Tuning a minibinder for a helix-turn-helix regulator

How do you grip a surface where greasy side chains sit among charged ones? A binder has to cover the hydrophobic groups while giving any polar group it buries a replacement for water. That is the problem posed by this site on a helix-turn-helix transcriptional regulator from Caldilineaceae. All structures and binding outcomes here are computed, and none has been measured.

Target sequence: MVAEPEMLEDIRDYDDARQRLAAGEEVVPSQVVYAILDGENPLRVWREHRHLTQQELADRAGISKPYLSQLEAGKRTGTTDVLARLAETLNLTIDDIVR

Starting binder, 88 residues: SNVDMPTPPWFAGFRYFKRRLEYAFEQGASEEEMREILEDFKGMMEEVAEEVKAHMDYDEDEEAEVDRVAQAFVDKAEEILEEVLAEQ

In silico complex, binder last:
């Protein structure tokens, strides 16, 4: 069930993202956009865009490869701390890697 | 073609659409009210497309790809709306 506070966060995120366009936001090929829109896991899509294997990303983020595999498959929900480390390693925000 | 573009405003707007639609459905909104949510989202995607094109040095084919990306989001949102309406 969705609550009003989550929708207010979403519209703020939208407004903030539009404002950041003027600040030189990172660009990616439209293929990345289509992959995520079509339901591929954002964490996996961004990892592959960065040309990292699961082992390489897991090592840099300080987690095990099996745990990363479960996160990419949607079988586990990562803690905020784990998601922050993954996002930082990929030079992204948490919003970029969650559904 | 494979055109470089920023990603955050597309997906932030899409998350807002999905949550707004889900909330409206849970509150018993009419089909008309839910279709208005879709129309608002279409406007959001049109605005994002124009802003992206304004910030990038695109040629004509690249601008067309940005419009196709916007349309892909709208098409997915229409699919979601039709699924929600079929559940009523």
């Amino acid at each position: 069930m969705v609550a009003e506070p989550e929708m207010l966060e979403d519209i703020r995120d939208y407004d903030d993202a539009r404002q950041r366009l003027a600040a030189g936001e990172e660009v990616v090929p439209s293929q990345v956009v289509y992959a995520i829109l079509d339901g591929e896991n954002p964490l996996r899509v961004w990892r592959e865009h960065r040309h990292l294997t699961q082992q390489e990303l897991a090592d840099r983020a300080g987690i095990s490869k099996p745990y990363l595999s479960q996160l990419e498959a949607g079988k586990r929900t990562g803690t905020t701390d784990v998601l922050a480390r993954l996002a930082e390693t990929l030079n992204l925000t948490i919003d970029d890697i969650v559904r | 073609s494979n055109v470089d573009m920023p990603t955050p405003p597309w997906f932030a707007g899409f998350r807002y659409f999905k949550r707004r639609l889900e909330y409206a459905f849970e509150q018993g909104a009419s089909e008309e009210e839910m279709r208005e949510i879709l129309e608002d989202f279409k406007g959001m995607m049109e605005e994002v497309a124009e802003e992206v094109k304004a910030h990038m040095d695109y040629d004509e084919d690249e601008e067309a790809e940005v419009d196709r990306v916007a349309q892909a989001f709208v098409d997915k949102a229409e699919e979601i709306l039709e699924e929600v309406l079929a559940e009523q």

The binder has an N-terminal loop followed by three helices. The loop runs along target V27 to S30, helix 1 reaches from target M7 across to L37, helix 2 faces target Y14 and R18, and helix 3 covers target Y34. Each trial edits the best design so far, which I call the working design. Edited positions always belong to the binder.

Trial 1 is F11→M in helix 1, where the phenylalanine rests against target V33 and I36. The predicted hold on the target is looser, so F11 stays. Methionine still reaches I36 but loses V33, which suggests that a slim, flexible chain covers this patch less well than a flat ring.

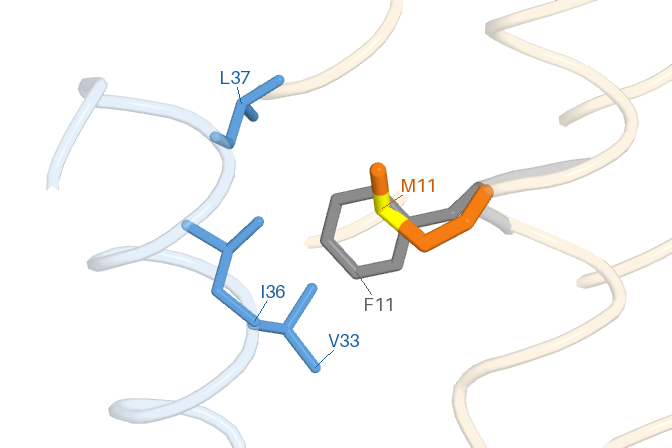
F11→M beside target V33, I36 and L37, with the old side chain gray, the new one orange and target residues blue. Here and below, any dashes link polar atoms that lie close in one sampled model; the discussion ignores those that don't recur across predictions.

Trial 2 is G13→Y, at a helix 1 glycine that only grazes target Y14. Predicted affinity falls far below that of the working design, and the edit is dropped. The new tyrosine does meet Y14, but binder A12 loses that same residue, M5 loses target V33 and Y23 loses target M7. The ring probably needs more room than it has and shifts the binder.

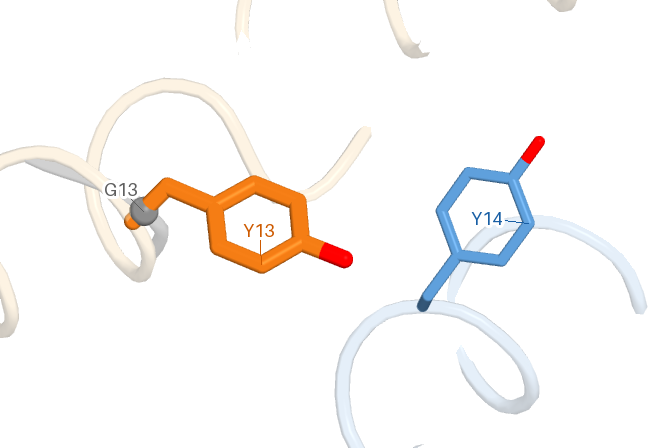
G13→Y near target Y14, with the old binder laid onto the new pose.

Trial 3 combines E47→Y, E65→L and R68→A. Binder E47 forms a salt bridge with target R18, E65 hydrogen-bonds to target S30 and Y34, and R68 just brushes Y34. In the model, the set strongly disfavors binding and is discarded. The variant cannot be placed reliably on the target, so there are no new contacts to read. Losing the glutamates' polar pairings is a plausible cause, but no single edit can be blamed.

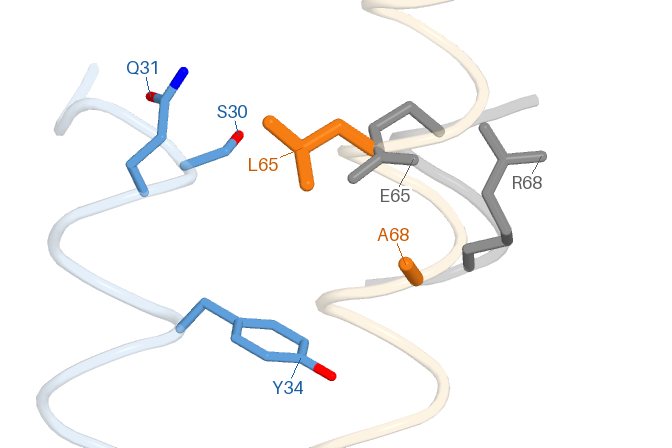
E65→L and R68→A near target S30, Q31 and Y34.

Trial 4 makes D4→E, E26→K and M44→D. Binder D4 lies against target V27 and V28, E26 has no lasting partner, and M44 touches target Y14 and hydrogen-bonds to it through its backbone. Per the model, these edits probably leave recognition intact, and none is kept. The replacements preserve those contacts, although binder N2 loses a hydrogen bond to the target S30 backbone and E51 packs less against target R18. Aspartate may pass at position 44 because a backbone bond needs no particular side chain.

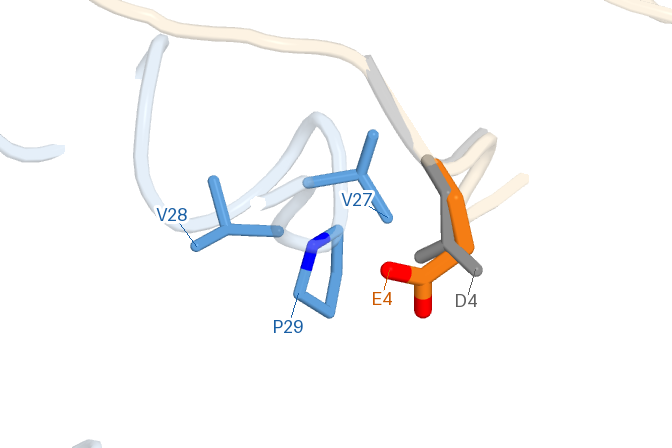
D4→E beside target V27, V28 and P29.

Trial 5 brings E22→D, E51→S and F73→K. Binder E22 makes no regular contact, E51 lies along target R18 in a salt bridge, and F73 covers target V33 and L37. The computed grip is much looser, and the working design stands. No trustworthy bound arrangement emerges. Serine cannot form the salt bridge and lysine would put a charge against hydrophobic side chains, so either could be responsible.

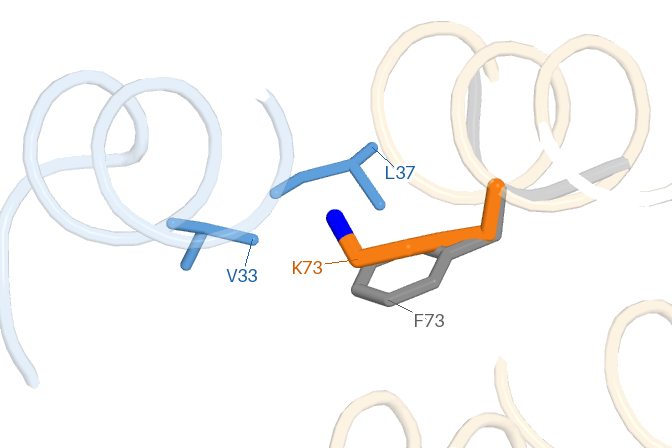
F73→K near target V33 and L37, with the variant laid onto the earlier design's pose.

Trial 6 is P8→S at the start of helix 1, where the proline leans on target E25. Modelled affinity rises above that of the working design, and S8 is carried forward. Serine hydrogen-bonds to target R20 and E25, and the backbones of binder S8 and T7 both bond to E25 as well. Proline has neither a hydroxyl nor a backbone NH, so the likely gain comes from giving that glutamate hydrogen-bond donors.

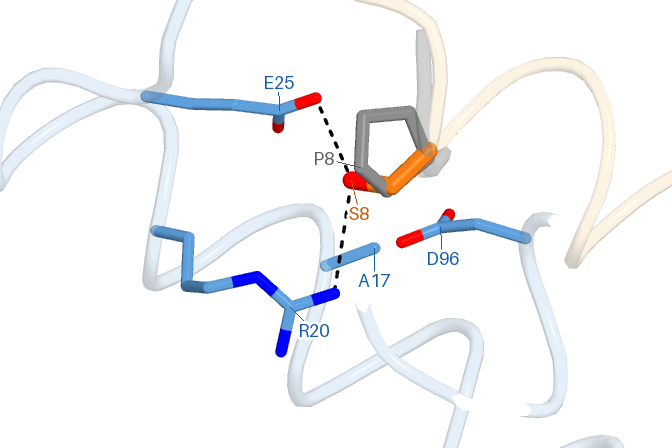
P8→S among target A17, R20, E25 and D96.

Trial 7 tries P6→I, T7→N and Y23→F. In the working design, P6 touches target L21 and E25, T7 touches target W46 and bonds to E25 through its backbone, and Y23 lies on target M1, E4 and M7. The combination is predicted to disfavor binding heavily and is set aside. F23 keeps the tyrosine's partners, but I6 retains only L21, N7 moves to target V28, and binder N2 loses its hydrogen bonds to target Q31. A new salt bridge from binder R15 to target D10 does not rescue it. I suspect the rearranged loop, though the edits are not tested separately.

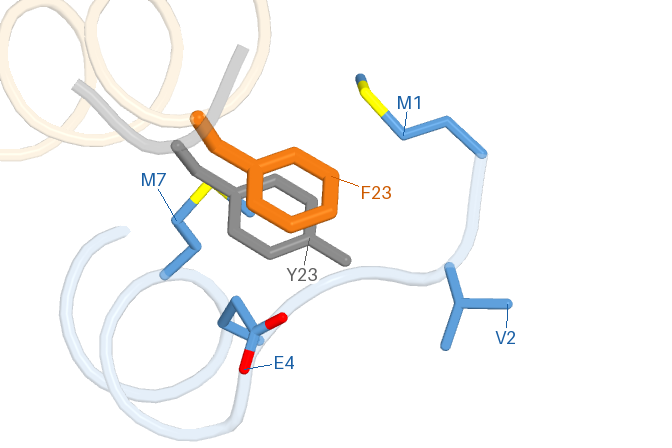
Y23→F beside target M1, V2, E4 and M7.

Trial 8 is R68→V, at the helix 3 arginine that skims target Y34. Recognition probably stays as it was in the model, and R68 remains. Valine is just as marginal a contact. Binder E65 loses its hydrogen bond to target S30 and its packing on S30 and Y34, so those contacts appear dispensable here.

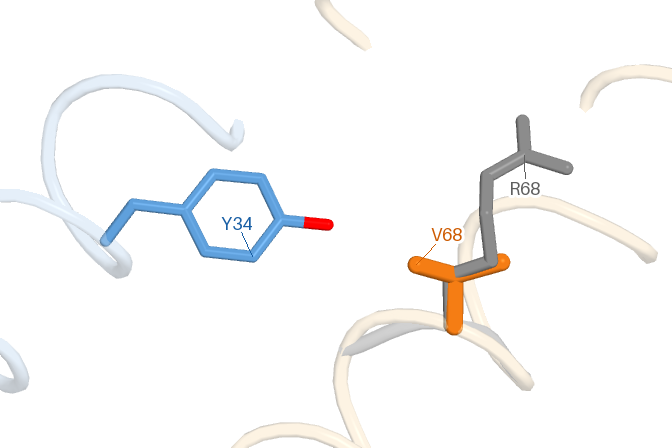
R68→V next to target Y34.

Trial 9 makes D4→E, P9→A and H55→N. At this point D4 touches target V27, P9 sits on target A17, and H55 meets target L21 and A22. The predicted hold is tighter, and all three edits enter the working design. Binder E4 spans target V27, V28 and P29, A9 keeps A17, and N55 keeps L21, which binder E51 now touches too. The longer glutamate and the smaller residues at 9 and 55 may let the surfaces settle together. The credit belongs to the set, especially as D4→E also appears in the neutral trial 4.

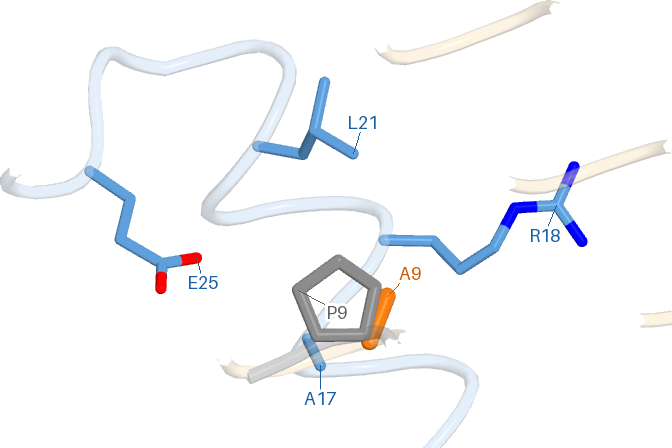
P9→A near target A17, R18, L21 and E25.

Trial 10 is V3→W in the N-terminal loop, where the valine's backbone hydrogen-bonds to target S30. Computed affinity drops below that of the working design, so V3 stays. Tryptophan leans on S30, but the backbone bonds disappear, along with packing from binder N2 to target P29, M5 to S30 and E65 to Y34. The bulky ring seems to pull the loop out of alignment.

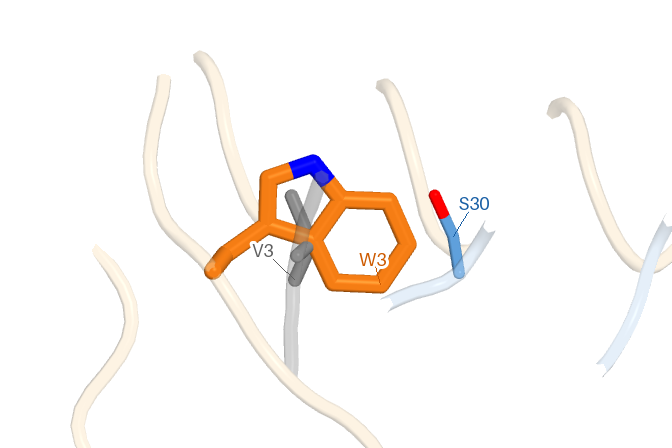
V3→W beside target S30.

Trial 11 is F11→Y, again at the ring lying on target V33 and I36. The edit disfavors binding in the prediction and is not kept. Tyrosine holds both contacts and even adds a hydrogen bond to the V33 backbone, while binder N55 loses target L21. That bond may not repay the cost of taking a hydroxyl out of water. Together with the methionine result, this suggests a preference for a fully nonpolar ring.

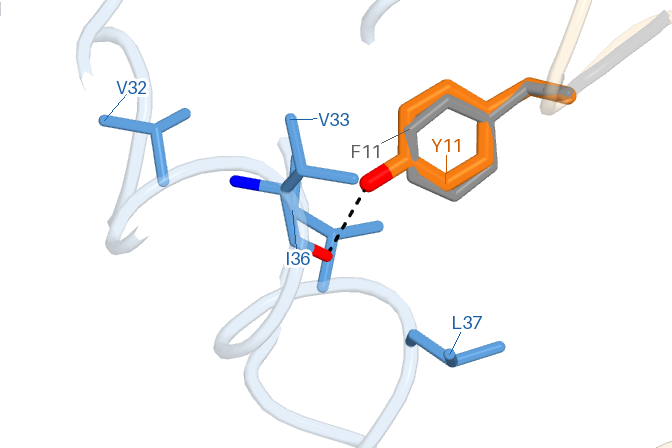
F11→Y among target V32, V33, I36 and L37.

Trial 12 is E87→A, near the binder's C-terminus and without a target partner. Per the model, recognition is probably unaffected, and E87 stays. Alanine makes no contact either, as you would expect this far from the interface.

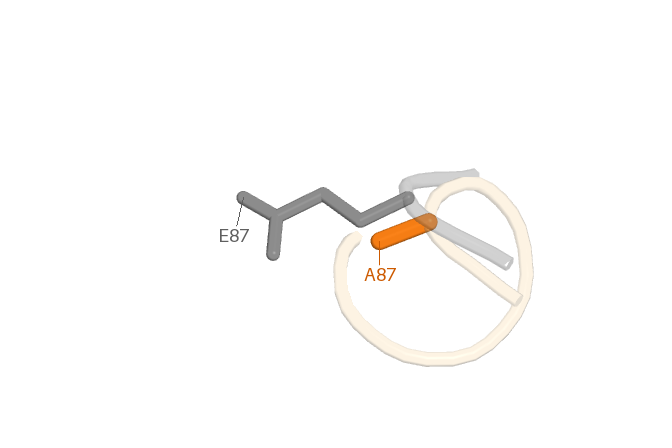
E87→A, with no target residue close enough to draw.

Trial 13 is G13→A, at the glycine just within reach of target Y14. The predicted grip is neither tighter nor looser, so glycine remains. Alanine packs against Y14 without the losses seen with tyrosine. There appears to be room for a methyl group, but little reward for adding one.

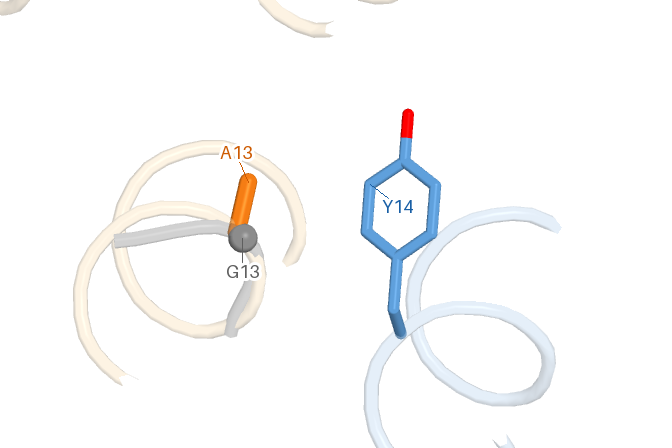
G13→A beside target Y14.

Trial 14 is E36→G, at a helix 2 position with no stable target contact. Expected affinity is level with the working design, which is unchanged. Glycine also touches nothing on the target. It generally destabilizes helices, but no such cost shows in this comparison.

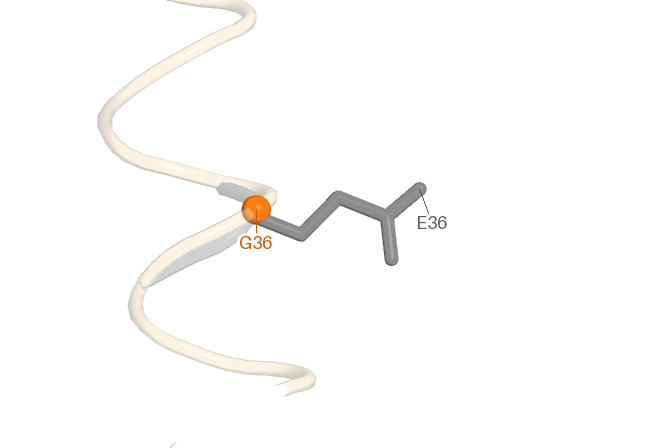
E36→G, with no target residue near enough to show.

Trial 15 combines G13→A, E36→G and E78→R. Of the old residues, only G13 approaches the target, at Y14. The modelled influence on binding is neutral, and the set is left behind. A13 again meets Y14, while G36 and R78 find no partner. Binder R15 loses a salt bridge with target D95, hinting that this pair contributes little.

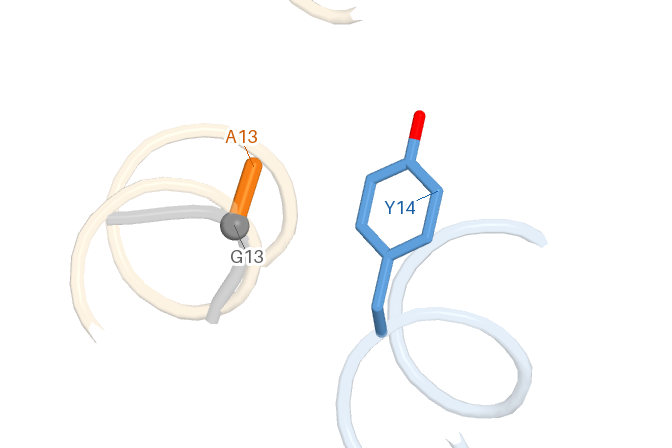
G13→A and target Y14 in the combined variant.

Trial 16 is E46→R, reversing a helix 2 charge that does not engage the target. The model indicates that recognition is probably preserved, and E46 stays. Arginine gains no partner. Binder E51 and N55 both slip off target L21, apparently without penalty.

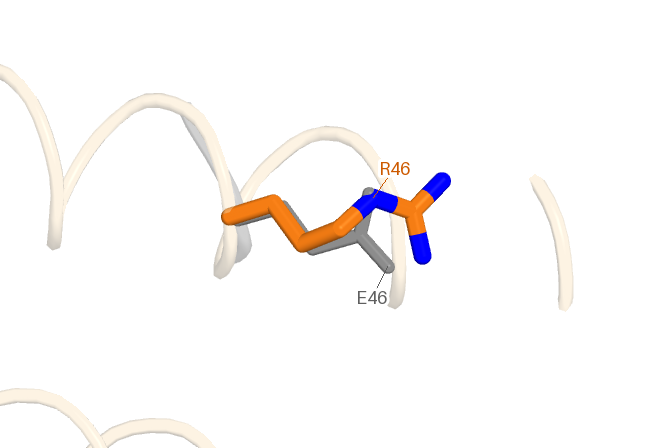
E46→R, with no target residue in drawing range.

Trial 17 is R15→Y, at the helix 1 arginine that lies against target D95 in a salt bridge. The computed hold is about the same, and R15 is retained. Tyrosine rests on target R99 instead. Either the new contact offsets the lost one, or neither matters much.

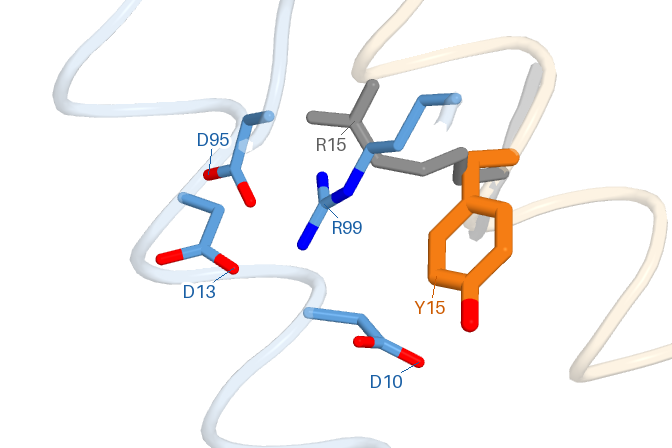
R15→Y near target D10, D13, D95 and R99.

Trial 18 groups E36→G, E78→R and E87→A, all at positions lacking a steady target partner. Predicted affinity matches that of the working design, and the edits are not adopted. The new residues stay clear of the target, and the L21 contacts of binder E51 and N55 again lapse at no evident cost.

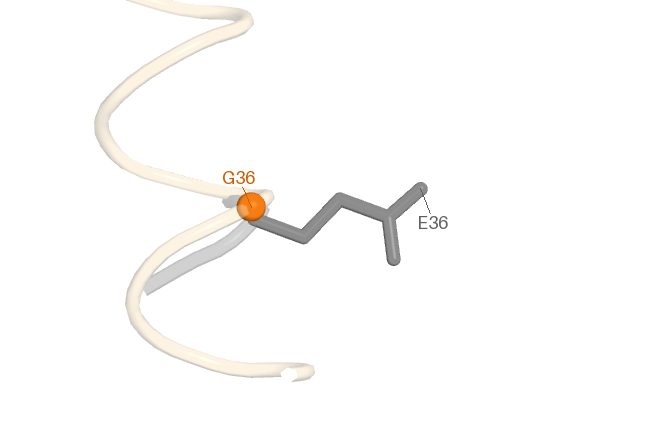
E36→G in the combined variant, with no target residue close enough to draw.

The best design overall is the one from trial 9, carrying D4→E, P8→S, P9→A and H55→N. It is predicted to bind far better than the start, with a confidently modelled interface.

Final sequence: SNVEMPTSAWFAGFRYFKRRLEYAFEQGASEEEMREILEDFKGMMEEVAEEVKANMDYDEDEEAEVDRVAQAFVDKAEEILEEVLAEQ

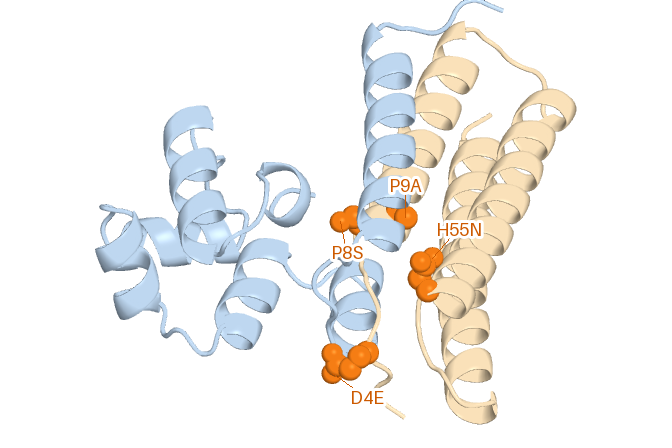
The whole final complex, with the target pale blue, the binder pale orange and side chains that differ from the start as orange spheres.

So what does this target want? The predictions favor an N-terminal loop whose backbone pairs with the target, binder V3 with S30 and M5 with V28, followed by hydrogen-bond donors for target E25. Serine at binder position 8 is the clearest single improvement. Binder E4, A9 and N55 are favored as a group.

The hydrophobic patch at target V33, I36 and L37 is covered by binder F11, F14 and F73, and phenylalanine beats both methionine and tyrosine at 11. Target Y14 is met by binder A12, M44 and V48, with glycine or alanine tolerated at 13. Binder E47 and E51 supply negative charge for target R18. Keeping those glutamates, F73 and the P6 and T7 pair is prudent, though the evidence comes only from combined edits.

The predictions argue against large rings at binder positions 3 and 13, and against trading an existing fit for one extra contact. The substitutions tried at 15 and 68, and away from the interface at 36, 46, 78 and 87, leave predicted binding about where it was.